A site that mixes positive charge with exposed hydrophobic side chains poses a double problem: a binder must cover the nonpolar surface while accommodating lysines and arginines that are costly to remove from water. The target here, a bacterial ATP-dependent Zn protease (possibly a single domain of it), presented such a site along a helix and the loop preceding it.

Target sequence: MESAPRLKAEIWVKGLIRRCEVEGVTAMVVRRGDATSGTVLVKVNTLDGKARVYSPTRDGDGALIWMSAGEARPEAEADAYIEKQRKFDPDLWVVEIEDRAGRHFLLEPVN

Starting minibinder, 67 residues: MSNAERVAQLARELAEDIELLEEMIRQGPGGEWSDAEMQMFIIAILMTIYLIIVHYRRAVRDRRRNQ

Predicted complex (target, then binder):
Amino acid sequence: MESAPRLKAEIWVKGLIRRCEVEGVTAMVVRRGDATSGTVLVKVNTLDGKARVYSPTRDGDGALIWMSAGEARPEAEADAYIEKQRKFDPDLWVVEIEDRAGRHFLLEPVN
Amino acid sequence: MSNAERVAQLARELAEDIELLEEMIRQGPGGEWSDAEMQMFIIAILMTIYLIIVHYRRAVRDRRRNQ
């Protein structure tokens, strides 16, 4: 797919992790998904017992955007949400970012 | 993970990335990799090299502090 370029998941994930690391922010793959076409969830752990999960979706024009499931919530609730999504999509990647400021380092619009 | 262990890890990842970069270049335009993917990947490689420098400097500092 080339008109709205879709990066292979493995490349996209590496890019995200490197962007975090250059800023001194720890990021890691906590669940490896399908290297080519896996969907990626991004968990931002604010290191205060809370986390926020960003999910990819498309806007009305088909462009990639990121949606949060609301404000930061207890990490156990964020993890339960992630586990539910993994049950429906076994090819799912999960990347965890640890940042007190709650930065996500995503390049596409975040709702 | 120690800074020295981190350097070793990043070096292994860089080697793998260079092999993939060669394949991307060999395929050329019209291959399975878009221009955007190529650019993103090259940037990730540059960041990996930068991180090797950062962690190497820290590993040297760690050795002086500990021994």

Each step applied edits to the running best and was compared with it. All gains, losses and unchanged outcomes, like the structures behind them, were estimated by computation and not measured.

Step 1, Glu13Lys/Phe41Arg, replaced a glutamate in the binder's first helix, salt-bridged to target Arg18, and a phenylalanine in its second, resting against target Ile11 and Lys14. The predicted effect was negative, and no reliable binding pose emerged. Both edits added positive charge opposite basic residues, so repulsion was a likely cause.

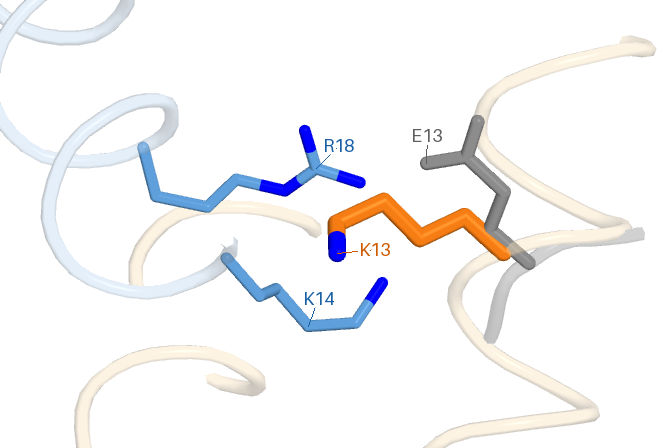
Glu13Lys near target Lys14 and Arg18, overlaid on the earlier pose, with the old side chain gray, the new one orange and target residues blue. Dashes in these pictures mark polar contacts in a single prediction; a bond that most other predictions lack is treated as absent in the text.

Step 2, Glu13Arg/Trp33Asp, altered the same glutamate and a loop tryptophan that lay against target Lys8 and Ile11. The pair was predicted to impair binding, and the binder could not be placed with confidence. Charge reversal opposite target Arg18 may again have contributed.

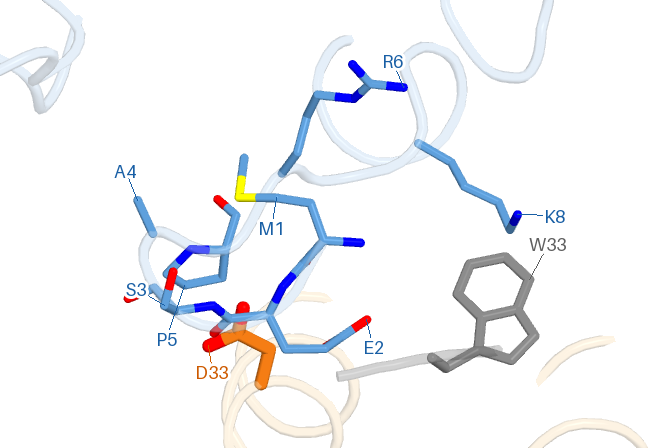
Trp33Asp, overlaid on the earlier pose, with target Met1 to Arg6 and Lys8.

In step 3, Leu10Ser/Trp33Asp combined that loop edit with one at a first-helix leucine that only grazed target Arg18. The predicted effect was negative, with the pose uncertain. Serine favors helices less than leucine does and might have weakened the binder's fold, although the loss of the ring could also have mattered.

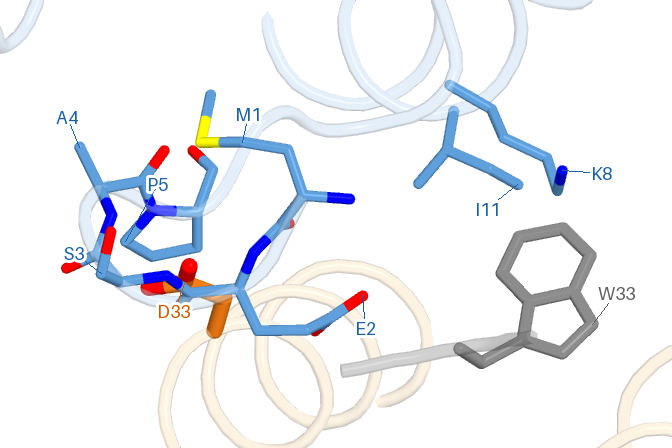
Trp33Asp, overlaid on the earlier pose, with target Met1 to Pro5, Lys8 and Ile11.

Step 4, Leu10Gln/Tyr50Phe, changed the same leucine and a second-helix tyrosine in contact with target Val22. These edits were predicted to impair binding. No dependable pose was available to distinguish the cost of a polar residue at binder position 10 from that of removing the tyrosine hydroxyl.

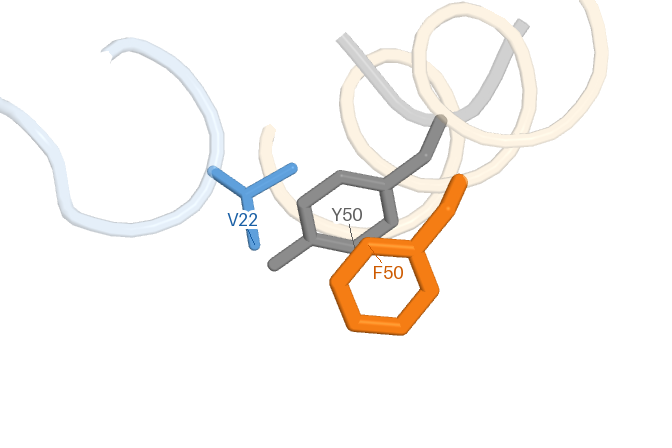
Tyr50Phe beside target Val22.

Step 5, Leu10Ile/Leu20Ala, involved two first-helix leucines that lightly brushed target Arg18 and Ile11, respectively. The predicted effect was negative, and the binding geometry was unresolved. Such marginal contacts explained little; the leucines may instead have supported the binder's own structure.

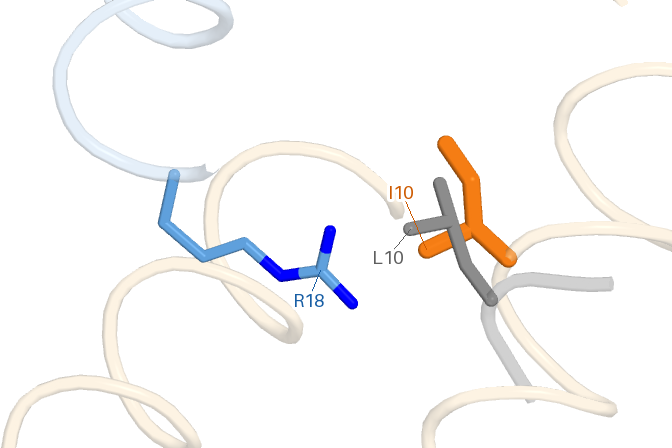
Leu10Ile beside target Arg18.

Step 6 made the single edit Asp17Gln, at a first-helix aspartate that lay against target Lys14 and formed a salt bridge with it. The edit was predicted to impair binding and left no trustworthy pose. A neutral amide cannot complete an ion pair, which suggested that the charge mattered.

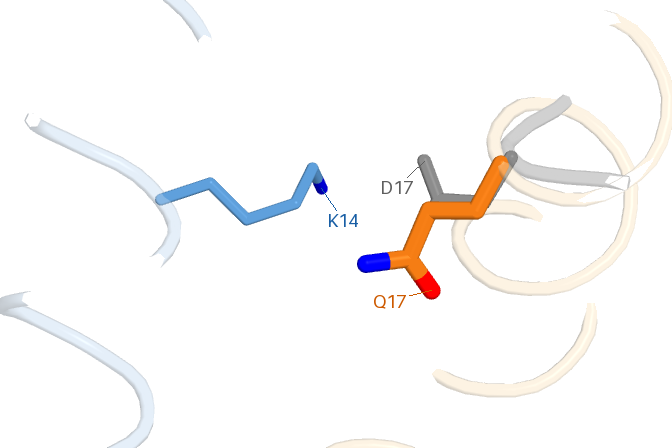
Asp17Gln, overlaid on the earlier pose, with target Lys14.

In step 7, Leu20Phe/Leu51His replaced the leucine near target Ile11 and a second-helix leucine seated against target Glu21 and Val22. The predicted effect was negative, without a convincing placement. Added bulk at the first position or added polarity at the second could have been responsible.

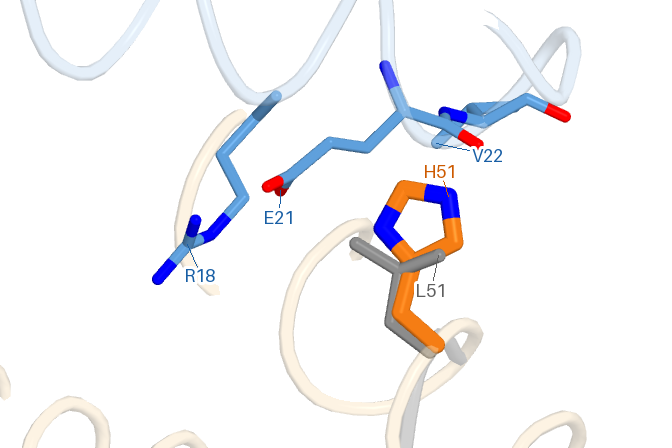
Leu51His, overlaid on the earlier pose, with target Arg18, Glu21 and Val22.

Step 8, Asp17Ala/Trp33Tyr, changed the aspartate paired with target Lys14 and the ring covering target Lys8 and Ile11. The combination was predicted to impair binding, and its pose remained in doubt. Loss of the salt bridge was a plausible reason, given step 6.

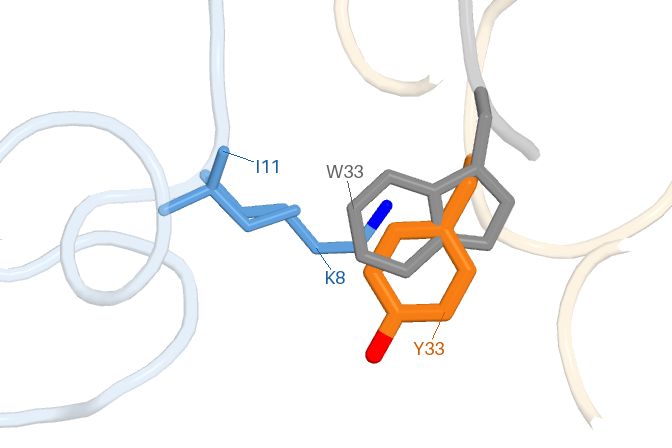
Trp33Tyr with target Lys8 and Ile11.

Step 9, Trp33Asp/Ser34Arg, edited the loop tryptophan and the adjacent serine, which skimmed target Pro5 and Leu7. The predicted effect was roughly neutral, and the starting design remained the running best. Binder Asp33 made only glancing contact with target Pro5 and Arg6, and Arg34 found no consistent partner. Binder Met24 now met target Ile11, while binder Phe41 lost contact with target Lys14. This rearrangement may have compensated for the missing ring.

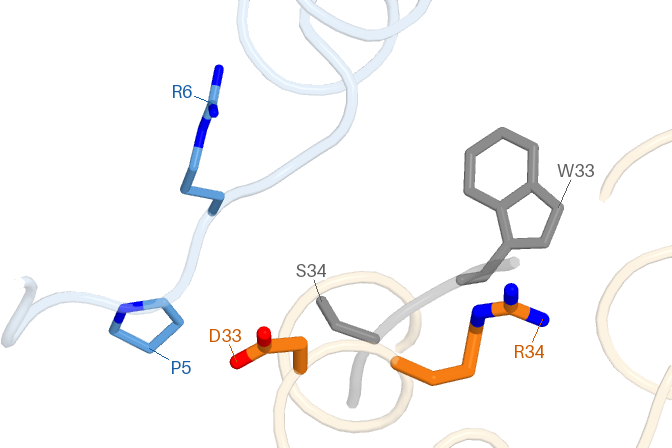
Trp33Asp/Ser34Arg with target Pro5 and Arg6, the old binder overlaid on the new pose.

Step 10, Phe41Gln, exchanged the ring lying on target Ile11 and Lys14 for an amide. The predicted effect was positive, and the edit was carried forward. Gln41 formed a hydrogen bond to target Lys14, and binder Glu37 gained contact with target Ile11, although binder Met40 and Met47 lost contact with target Leu7 and Arg19, respectively. The hydrogen bond, relief from a bulky ring, or both may have accounted for the gain.

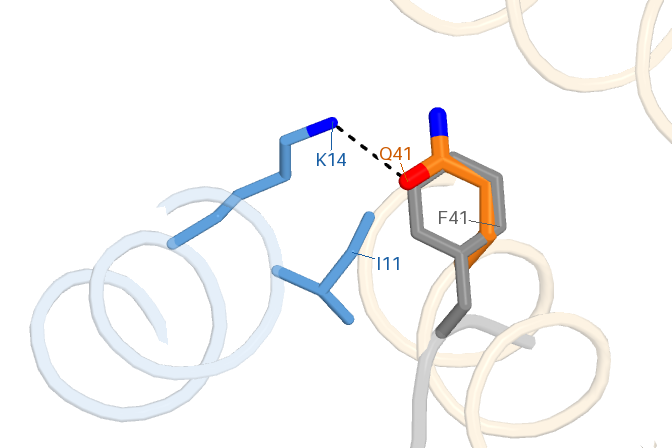
Phe41Gln with target Ile11 and Lys14.

Step 11, Ala36Ser/Met47Leu, changed two second-helix residues, an alanine just within reach of target Pro5 and Leu7 and a methionine lying across target Arg18 and Val22. The pair was predicted to impair binding. Both new residues kept those contacts, and binder Met40 regained target Leu7. However, target Lys14 lost its packing with binder Asp17 and Ala44 and its hydrogen bond with Gln41, suggesting a loosening at the center of the interface.

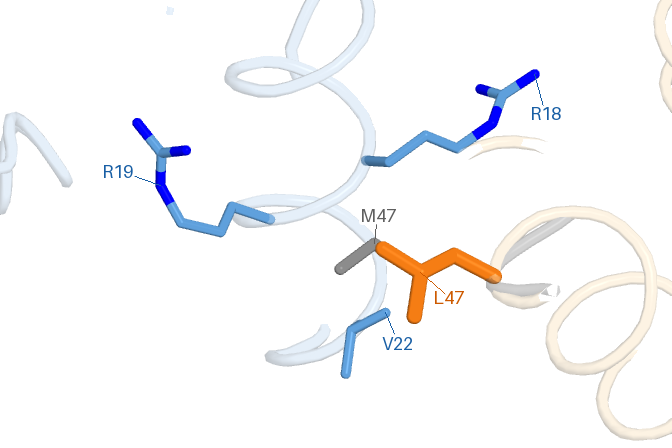
Met47Leu with target Arg18, Arg19 and Val22.

In step 12, Glu32Lys/Tyr50Ile replaced a loop glutamate, whose backbone was hydrogen-bonded to target Lys8, and the tyrosine on target Val22. The predicted effect was negative, and the complex could not be modelled reliably. Repulsion between the lysines or loss of the aromatic surface might have explained this.

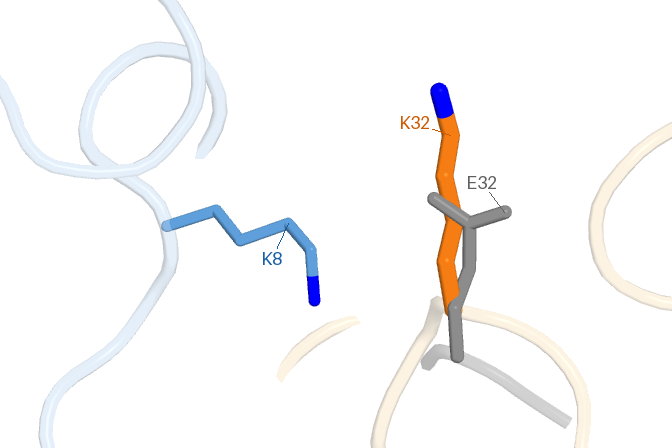
Glu32Lys beside target Lys8.

Step 13, Trp33Tyr/Gln41Ile, altered the tryptophan on target Lys8 and Ile11 and the glutamine bonded to target Lys14. These edits were predicted to improve binding, and both entered the running best. Tyr33 preserved the tryptophan's contacts, Ile41 traded the hydrogen bond for packing against target Ile11 and Lys14, and binder Met40 reached target Leu7 and Gly15. Side chains more compact than the original rings may have let the nonpolar surfaces fit more closely, although neither edit was tested alone.

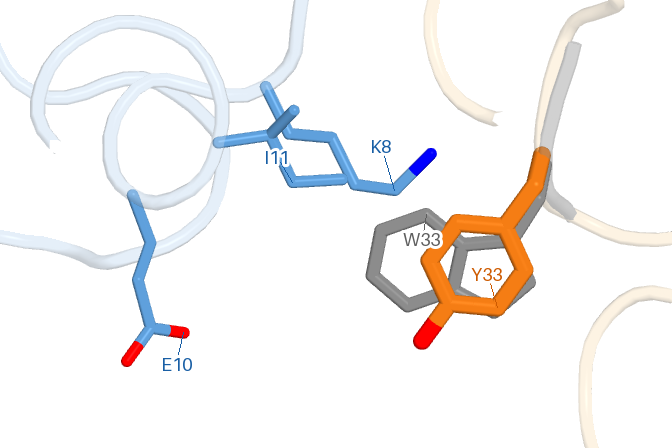
Trp33Tyr with target Lys8, Glu10 and Ile11.

Step 14, Leu51Phe, changed the leucine against target Glu21 and Val22. The predicted effect was strongly negative, and no credible pose was found. Together with the histidine in step 7, this suggested that a ring fitted poorly here, even a hydrophobic one.

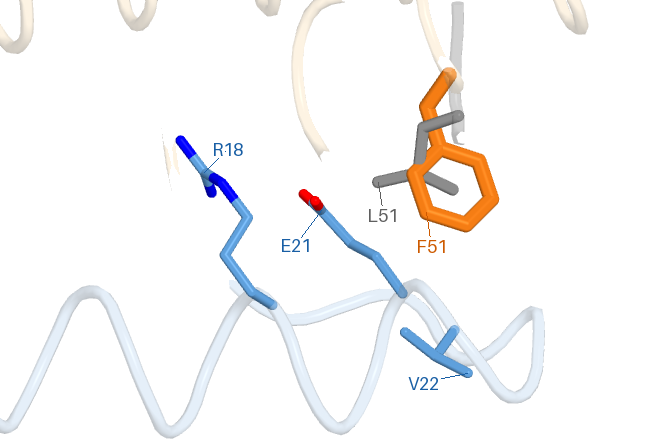
Leu51Phe with target Arg18, Glu21 and Val22.

Step 15, Ala36Leu, enlarged an alanine that by then only grazed target Leu7. The edit was predicted to impair binding severely. Leu36 made fuller contact with target Leu7, but binder Met40 lost target Gly15. These modest changes did not readily explain so large a penalty; the larger side chain may have propped the helix away from the target.

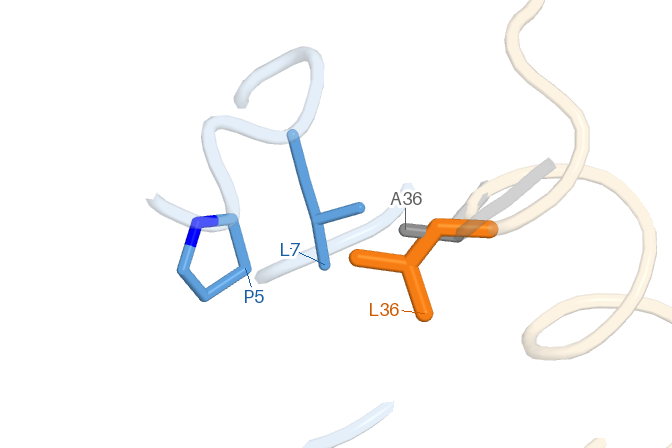
Ala36Leu with target Pro5 and Leu7.

Step 16 applied Met47Leu alone, at the methionine spanning target Arg18 and Val22. Its predicted effect was negative. Leu47 retained both partners, but binder Tyr50 no longer rested on target Val22. Consistent with step 11, the flexible, unbranched methionine seemed to suit this surface better than leucine.

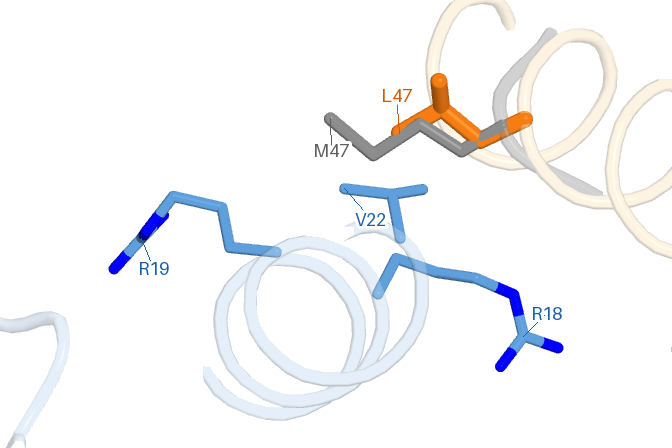
Met47Leu beside target Arg18, Arg19 and Val22.

Step 17, Glu37Asp/Ala44Ile, changed two second-helix residues. The glutamate had touched target Leu7, Lys8 and Ile11, forming both a salt bridge with Lys8 and a hydrogen bond to its backbone, while the alanine had contacted target Lys14. The predicted effect was strongly positive, and both edits were kept. Asp37 retained the packing and hydrogen bond without the salt bridge, and Ile44 covered target Lys14 and Gly15. Binder Asp17 and Ile41 ceased to pack against that lysine, as did Met40 against the glycine. Isoleucine may have filled the space above glycine, which lacks a side chain, while the shorter acid may have drawn the target loop closer; their contributions were not separated.

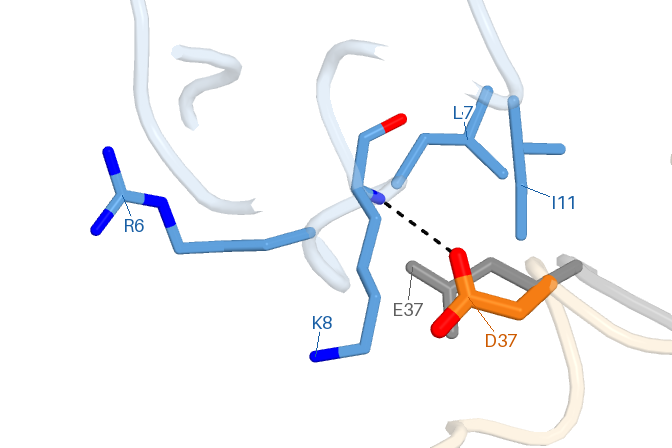
Glu37Asp with target Arg6, Leu7, Lys8 and Ile11.

The best design overall was that of step 17. It carried Trp33Tyr/Glu37Asp/Phe41Ile/Ala44Ile, which together were predicted to improve binding greatly over the start, and its interface was modelled with confidence.

Final sequence: MSNAERVAQLARELAEDIELLEEMIRQGPGGEYSDADMQMIIIIILMTIYLIIVHYRRAVRDRRRNQ

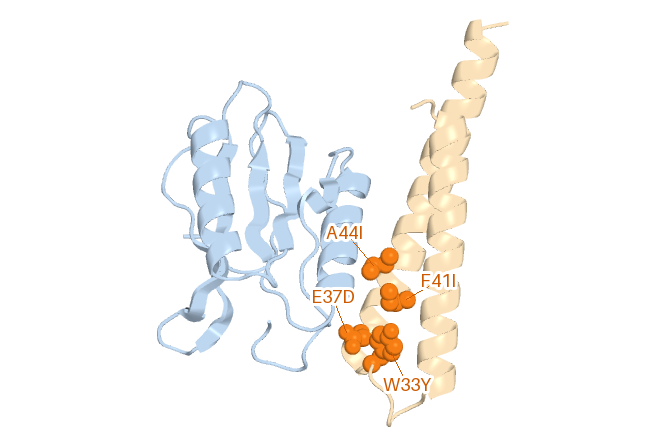
The final complex, with the target pale blue, the binder pale orange and side chains that differ from the start shown as orange spheres.

Overall, the predictions favored a binder with acidic partners for the target's basic residues and closely fitted hydrophobic side chains alongside them. On the first helix, binder Glu13 and Asp17 paired with target Arg18 and Lys14, and binder Arg6 paired with target Glu21 despite lying near the like charge of Arg18. Around target Leu7, Lys8 and Ile11, the preferred binder combination was an aromatic Tyr33, a small Ala36, a short acidic Asp37 bonded to the target backbone, and nonpolar Met40 and Ile41, supported by hydrogen bonds from Glu32 and Ser34. Further along, binder Ile44 covered target Lys14 and Gly15, binder Thr48 bonded to target Arg18, and binder Met47, Tyr50 and Leu51 gathered around target Val22.

Single edits to the binder argued against neutralizing Asp17, placing leucine at position 47 and, most strongly, introducing bulk at position 36 or a ring at position 51. Less directly, through paired edits, the predictions also disfavored replacing Leu10, Leu20 or Tyr50, or setting positive charge at binder positions 13, 32 and 41, opposite the target's lysines and arginines.